# Mutating a minibinder against an LRAT domain-containing protein

The target was an LRAT domain-containing protein from Acetobacteraceae, or possibly one domain of it: MAGQVGQSLKIALGEDKVAYVVRYKPSHTKAPPDEGHSDCLLQTGAPVGYFGTGAVGDGVVFTYSRFLSNRPQYVNYDDAKSKSCVSTILVSSCGKTAAKAFRDAWIAMRAKTDGFTIVGNNCSTHASRACRAAGLIRADGIDGLDTPDNLYKQIVKDSVFPWESLSGYLVIVPDATRSSTSDEMMKDFGAYMELTTSPVSGGAGKAGGSSSY

The starting design was a 74-residue minibinder: FFLDKDLNDEEKKELTKKFAKRDKKHVKKLAKNLSDEEIEELSEKLVDIYRQFADDLGMDDKEIEELVKLLLKN

Predicted starting complex, target first:
């Protein structure tokens, strides 16, 4: 995907694509800023992520409405911009079977209530399990040590699927006009980004093929 | 941020103590049978993990490094 800094792009998602997202904290003294969270977009554009809740640190999987109410800087343009919340999105062209496995993993993790732990059961370990289920990373790693940055690097290193990486202010909006389901993991969303860096692409395999003459 | 709400300073202290206790058992399992070099690699990864939560926990880099040393102490 081509683009210039400051340009707004629609992120191309669909039945054959998923995304891993790294959220950065605002920083006035560091470049790049520290990571603040990692989460995902399903093939429908639906945002999903694991968060800690309350003083006891229980965990919960967020979907769109909870992102919007509790961490609007992760889905809403004005909030992202005002809080300087840059996101990096890694879009994988993994195919329909892998994209379904990715969503099935998030559905399974949502159904199980586990307490949030910084080592072993956090936002990155949940995203990692979904990535592993879809084949974006290998199964042979030290589970529980995932961070947003090291998982990003692992996907880039391990993935046999074409990928594209974009950074900027990520915006997620409902795309469905109406639905009889209340389950936001099954709804369609549009994903857009105002770029802060130039897009990068890569990936092993022939799907990303040479454009040579 | 990883939490669903902001915490005051006392809540941050209590949550940090809770996570330190929960995490120590897991860290000891990860550190079992590791060489000195592998322990250093684990230490760097643990610092990176805790840095992601530093603002929510009210910790600076020095406090994070001290916590990681405590978690790896036998």
């Amino acid at each position: 995907m081509a683009g210039q800094v400051g340009q707004s792009l629609k992120i191309a998602l669909g039945e054959d694509k998923v995304a891993y997202v790294v959220r950065y904290k605002p920083s006035h003294t560091k470049a790049p800023p520290d990571e603040g969270h990692s989460d995902c977009l399903l093939q429908t554009g639906a945002p999903v992520g694991y968060f800690g809740t309350g003083a006891v640190g229980d965990g919960v999987v967020f979907t769109y409405s909870r992102f919007l109410s509790n961490r609007p800087q992760y889905v809403n343009y004005d909030d992202a911009k005002s809080k300087s919340c840059v996101s990096t999105i890694l879009v994988s062209s993994c195919g329909k079977t892998a994209a379904k496995a990715f969503r099935d993993a998030w559905i399974a993790m949502r159904a199980k209530t586990d307490g949030f732990t910084i080592v072993g059961n956090n936002c990155s370990t949940h995203a990692s399990r979904a990535c592993r289920a879809a084949g974006l990373i290998r199964a042979d790693g030290i589970d529980g040590l995932d961070t947003p940055d090291n998982l990003y690097k692992q996907i880039v290193k391990d993935s046999v699927f074409p990928w594209e990486s974009l950074s900027g202010y990520l915006v997620i909006v409902p795309d469905a006009t109406r639905s009889s389901t209340s389950d936001e993991m099954m709804k369609d969303f549009g994903a857009y980004m105002e770029l802060t860096t130039s897009p990068v692409s890569g990936g092993a395999g022939k799907a990303g093929g040479s454009s040579s003459y | 941020f990883f939490l669903d709400k902001d915490l005051n300073d006392e809540e941050k202290k209590e949550l940090t103590k809770k996570f330190a206790k929960r995490d120590k058992k897991h860290v000891k399992k990860l550190a079992k049978n590791l060489s000195d070099e592998e322990i250093e690699e684990l230490s760097e990864k643990l610092v990176d993990i805790y840095r992601q939560f530093a603002d929510d926990l009210g910790m600076d880099d020095k406090e994070i490094e001290e916590l990681v040393k405590l978690l790896l102490k036998n």

The site was rich in loops and glycines. On the target, Gly52 to Gly57 offered backbone for hydrogen bonding, Lys25, Arg66 and Arg71 supplied positive charge, and Phe116, Ile118, Val119 and Leu145 formed a hydrophobic surface. The binder met them with an N-terminal loop and two helices.

Every structure and effect on binding described here was computed, not measured.

## Phe1 to Trp, Phe2 to Val and Asp23 to Trp

The predicted affinity conferred by these mutations trailed far behind that of the starting design, which remained the running best. Originally, Phe1 lay against target Pro26, Phe2 against target Phe116, and Asp23 hydrogen-bonded to the backbone of target Val119. The mutant could not be placed reliably, so its contacts offered no explanation.

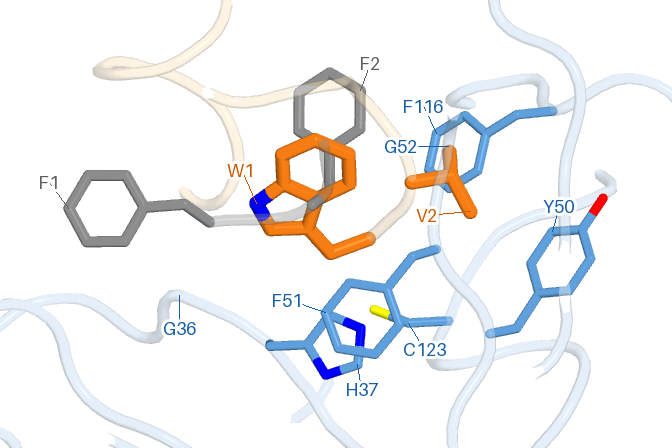
Phe1 to Trp and Phe2 to Val, overlaid on the earlier pose near target Gly36, Gly52 and Phe116, with old side chains gray, new ones orange and target residues blue. In every panel, a dashed line is a polar contact in that particular model; the description keeps to bonds found in a majority of the models.

## Leu15 to Asn and Asp23 to Ser

Against the target, this form was predicted to perform about on a par with the running best, and it was not kept. Position 15 only grazed the target either way. Ser23 lost contact with target Ile118 but preserved the hydrogen bond to the backbone of target Val119, suggesting that another small polar side chain could do aspartate's job.

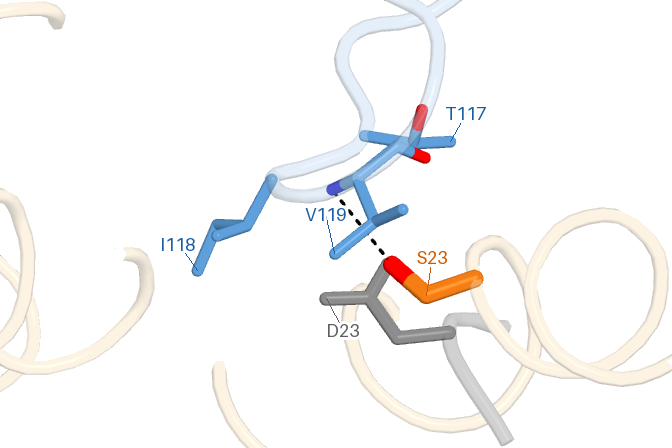
Asp23 to Ser beside target Thr117, Ile118 and Val119.

## Phe1 to Met

Bearing this mutation, the binder was predicted to bind more strongly and became the running best. Met1 gave up phenylalanine's contact with target Pro26, lay against target Arg71 and paired its backbone with that of target Gly36. The hydrogen bond to target Tyr74 survived. A flexible, unbranched side chain may have let the terminus settle into this arrangement.

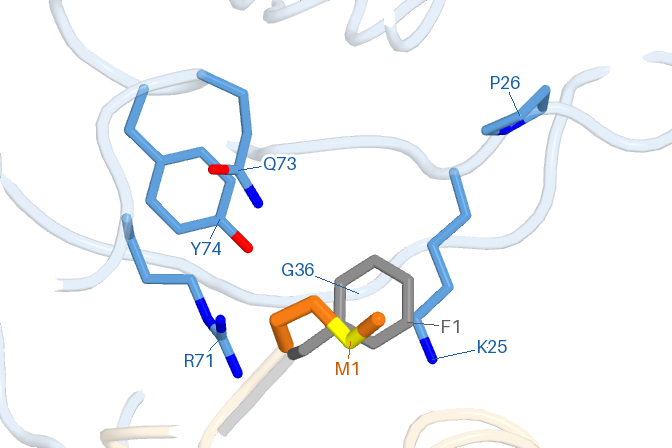
Phe1 to Met among target Pro26, Gly36, Arg71 and Tyr74.

## Leu3 to Phe and Leu46 to Ile

Per the model, this pair probably enhanced recognition of the target, and both were carried forward. Phe3 kept leucine's contacts and also reached target Phe116, while binder Phe2 moved from that residue to target Gly36, His37 and Cys123. Ile46 touched target Val119 just as leucine had. The aromatic rearrangement seems the likelier cause, though neither mutation was tested alone.

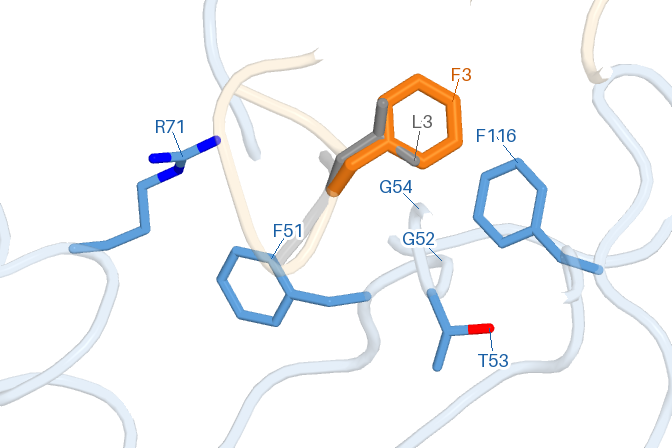
Leu3 to Phe near target Gly52, Arg71 and Phe116.

## Lys5 to Arg and Ile46 to Glu

The computed affinity of this design fell far below that of the running best, and it was discarded. Lys5 had rested on target Gly54, and Ile46 on target Val119, but no dependable pose emerged for the mutant. Putting a carboxylate against valine was plausibly costlier than exchanging two positive residues, although the effects were not separated.

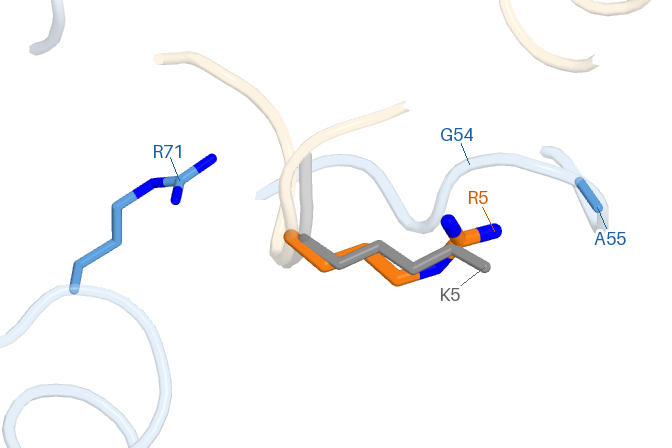
Lys5 to Arg near target Gly54, Ala55 and Arg71.

## Asp6 to Ser and Leu57 to Ser

The double-serine form performed far worse than the running best in the prediction and was dropped. Asp6 had formed a salt bridge with target Arg71, and Leu57 had leaned on target Ile118. Neither serine held a consistent contact. Short and neutral, serine can replace neither a charge nor a hydrophobic surface, so either loss may have mattered.

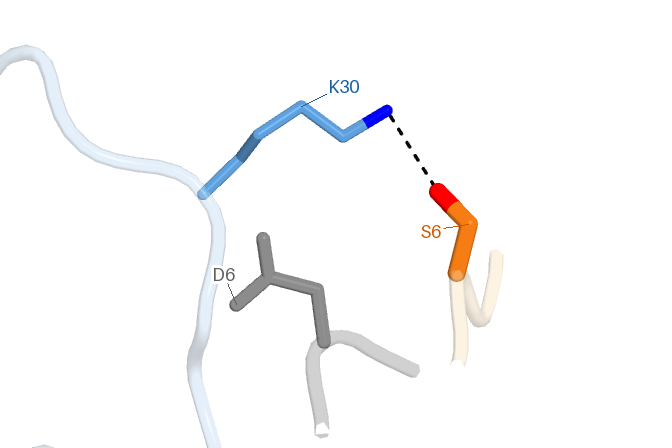
Asp6 to Ser with target Lys30, the old binder overlaid on the new pose.

## Phe2 to Tyr and His26 to Tyr

With both tyrosines, the binder was expected to bind more strongly, making it the running best. Tyr2 still sat against target Gly36, His37 and Cys123, and Tyr26 against target Val119 and Gly120. Tyrosine offers both a broad ring and a hydroxyl, but the unchanged contacts did not explain the gain.

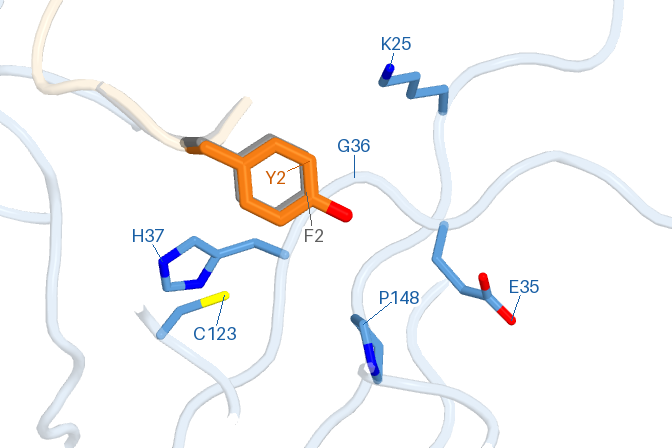
Phe2 to Tyr among target Glu35, Gly36, His37 and Cys123.

## Lys18 to Leu, Gln52 to Leu and Phe53 to Tyr

According to the model, these mutations probably improved recognition, and all three joined the running best. Leu52 retained glutamine's contact with target Thr147, added target Glu35 and hydrogen-bonded through its backbone to target Lys25. Leu18 lost lysine's hydrogen bond to target Val56. Tyr53 stayed on target Phe116 and Ile118 but left Asn122. The new contacts make Leu52 a candidate for the gain, though no design isolated it.

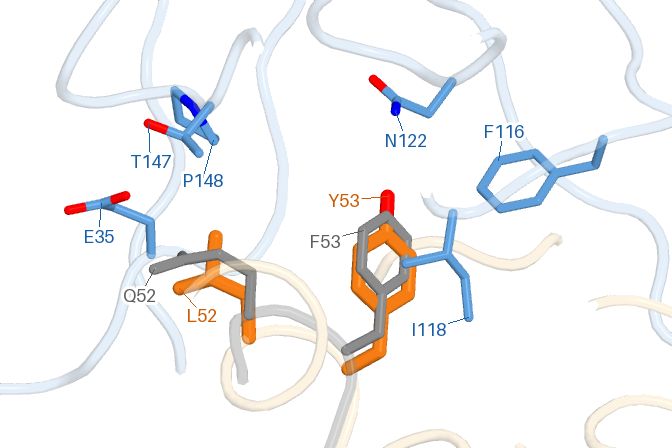
Gln52 to Leu and Phe53 to Tyr near target Glu35, Phe116, Ile118 and Thr147.

## Phe19 to Ala

The modelled affinity with alanine trailed that of the running best, so Phe19 stayed. Its ring had spanned target Gly57, Phe116 and Ile118, whereas Ala19 merely brushed the last of these. A methyl group was probably too small to cover this hydrophobic patch, and new contacts elsewhere did not compensate.

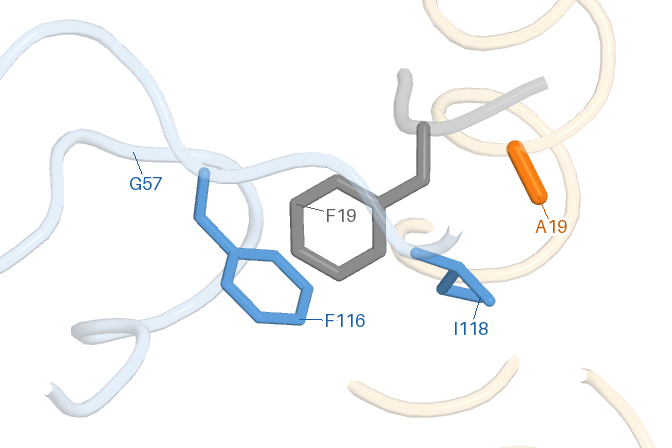
Phe19 to Ala facing target Gly57, Phe116 and Ile118.

## Met1 to Leu

The leucine form was predicted to perform worse than the running best and was set aside. Leu1 lay on target Gly52 and Phe116, abandoning methionine's contacts with target Gly36, Arg71 and Tyr74. Binder Asp55 also lost its salt bridge to target Lys25. Since leucine and methionine are both hydrophobic and similar in size, shape probably made the difference.

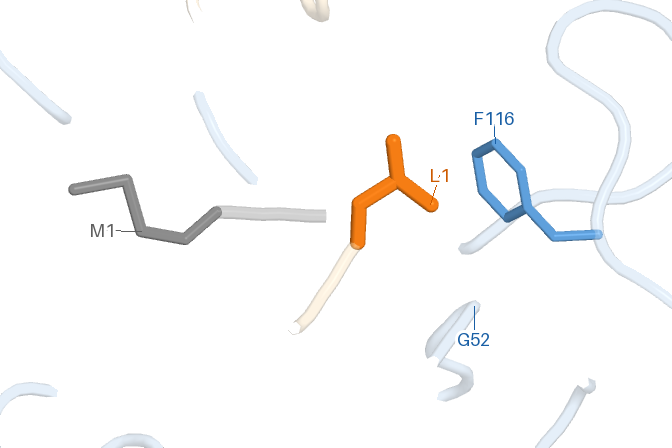
Met1 to Leu near target Gly52 and Phe116, the old binder overlaid on the new pose.

## Glu11 to Thr and Tyr26 to Asp

Carrying these mutations, the binder was predicted to bind far less strongly, and neither was kept. Position 11 lost only a glancing contact. In the running best, Tyr26 covered target Val119, Gly120 and Gly144 and hydrogen-bonded to the backbone of target Asp143. Asp26 scarcely reached the surface. Losing the ring was probably the larger cost, as a short, charged side chain is a poor match for valine and glycine.

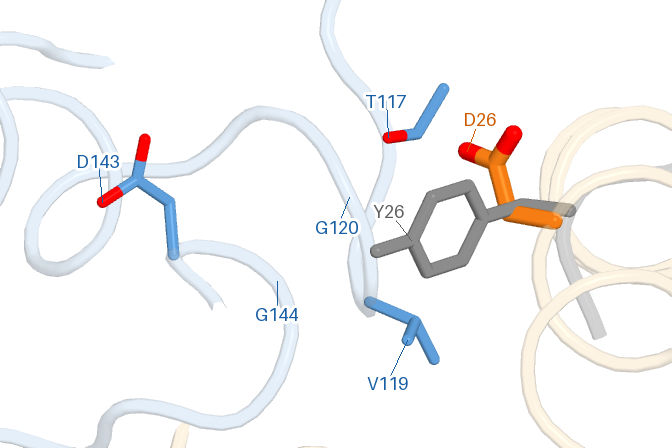
Tyr26 to Asp near target Val119, Gly120, Asp143 and Gly144.

## Met1 to Ser and Arg22 to Glu

Per the model, this pair probably impaired recognition severely, leaving the running best unchanged. Arg22 had formed a salt bridge with target Asp58 and hydrogen bonds to the backbone of target Gly57 and Phe116. Glu22 made none of these, and its negative charge may have been repelled by that aspartate. Ser1 also lost methionine's bonds to target Gly36 and Tyr74, so the charge reversal could not be singled out.

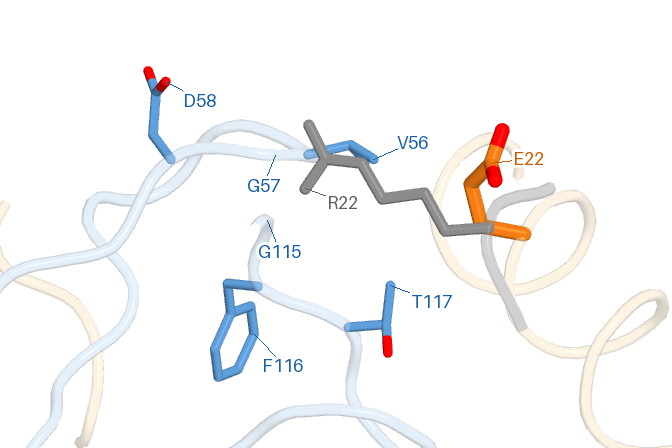
Arg22 to Glu near target Gly57, Asp58, Phe116 and Thr117.

## Phe3 to Trp

The predicted affinity conferred by tryptophan fell short of the running best, so Phe3 remained. Trp3 kept phenylalanine's contacts, added target Thr53 and Gly57, and hydrogen-bonded to the backbone of target Gly54. However, binder Lys5, Leu15 and Phe19 lost contacts with target Arg71, Gly54 and Gly57, respectively. The larger ring may have gained ground at its neighbours' expense.

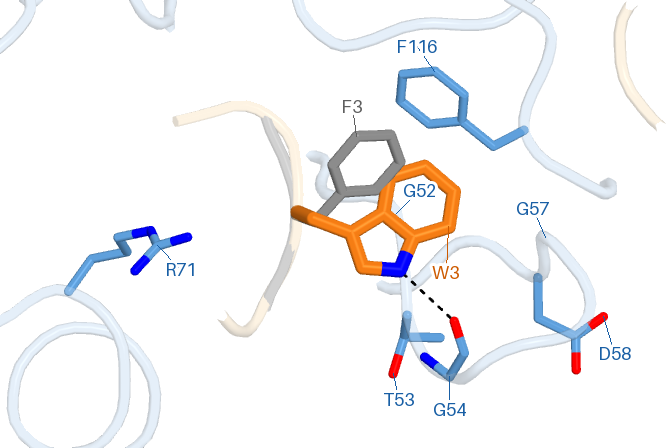
Phe3 to Trp among target Gly52, Thr53, Gly54, Gly57 and Phe116.

## Phe3 to Tyr

In the calculation, the tyrosine form performed worse than the running best and was not adopted. Tyr3 hydrogen-bonded to the backbone of target Thr53, Gly54 and Gly57 but left target Phe116, while binder Tyr2 came away from target Glu35, Gly36 and His37. Satisfying the new hydroxyl may have pulled both rings out of their preferred places.

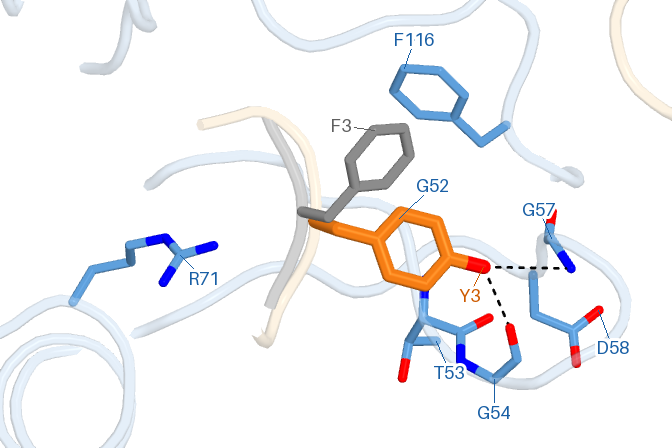
Phe3 to Tyr near target Thr53, Gly54, Gly57 and Phe116.

## Asp23 to Met and Tyr53 to Val

With these mutations, the binder was expected to bind much less strongly, and both were dropped. Asp23 had hydrogen-bonded to the backbone of target Ile118 and Val119, whereas Met23 only rested against the valine. Val53 kept tyrosine's contact with target Ile118 but no longer reached target Phe116. Losing the polar anchor, the aromatic contact or both could account for the decline.

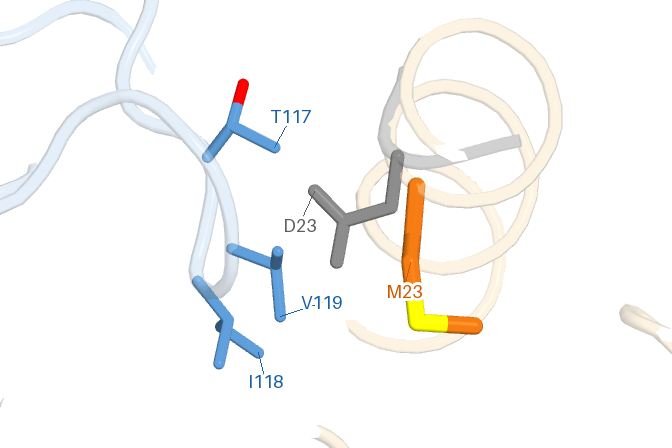
Asp23 to Met beside target Thr117, Ile118 and Val119.

## Tyr2 to Gln and Lys45 to Leu

The model indicated that this pair probably weakened recognition, so the running best stood. Gln2 preserved the backbone pairing with target Gly52 and hydrogen-bonded to target Gly36, but lost the ring's packing against target Gly36, His37 and Cys123. Leu45 met target Leu145 more fully than lysine had, apparently without making up for the missing ring.

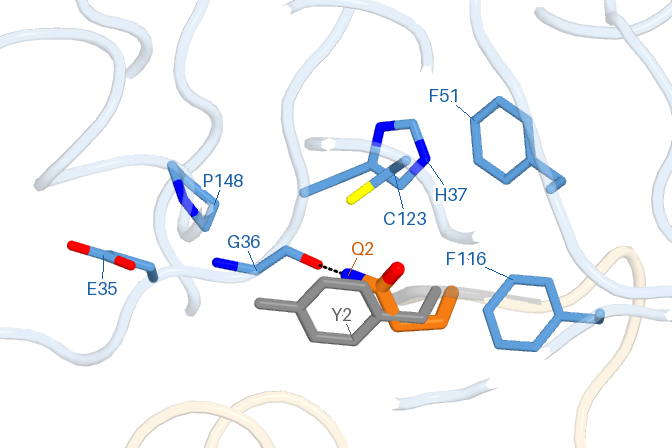
Tyr2 to Gln among target Glu35, Gly36, His37 and Cys123.

## The final design

The best design overall was: MYFDKDLNDEEKKELTKLFAKRDKKYVKKLAKNLSDEEIEELSEKIVDIYRLYADDLGMDDKEIEELVKLLLKN

It carried Phe1 to Met, Phe2 to Tyr, Leu3 to Phe, Lys18 to Leu, His26 to Tyr, Leu46 to Ile, Gln52 to Leu and Phe53 to Tyr. Its predicted binding was far better than the starting design's, and its interface was modelled with confidence.

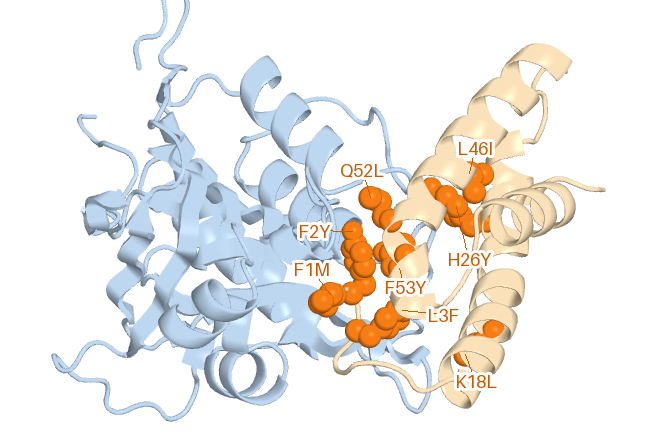
The final complex, with the target pale blue, the binder pale orange and side chains that differ from the start as orange spheres.

## What this target wants from a binder

In the binder's N-terminal loop, the predictions favored a flexible methionine at position 1, an aromatic ring at 2 and phenylalanine at 3. This loop paired its backbone with target Gly36 and Gly52, while binder Asp4 and Asp6 met the charges of target Arg66 and Arg71.

Along the helices, the favored design covered target Phe116, Ile118, Val119 and Leu145 with rings at binder positions 19, 26, 50 and 53 and aliphatic side chains at 30, 42, 46 and 49. Polar anchors accompanied them: a positive Arg22 facing target Asp58, and a small hydrogen-bonding residue at 23.

The predictions disfavored shrinking binder Phe19, leucine at position 1, and tryptophan or tyrosine at 3, even though those larger rings added local contacts. On the less certain evidence of combined mutations, they also argued against acids at 22, 26 or 46, bulky nonpolar residues at 23, removing the rings at 2 or 53, and serines at 6 and 57 together.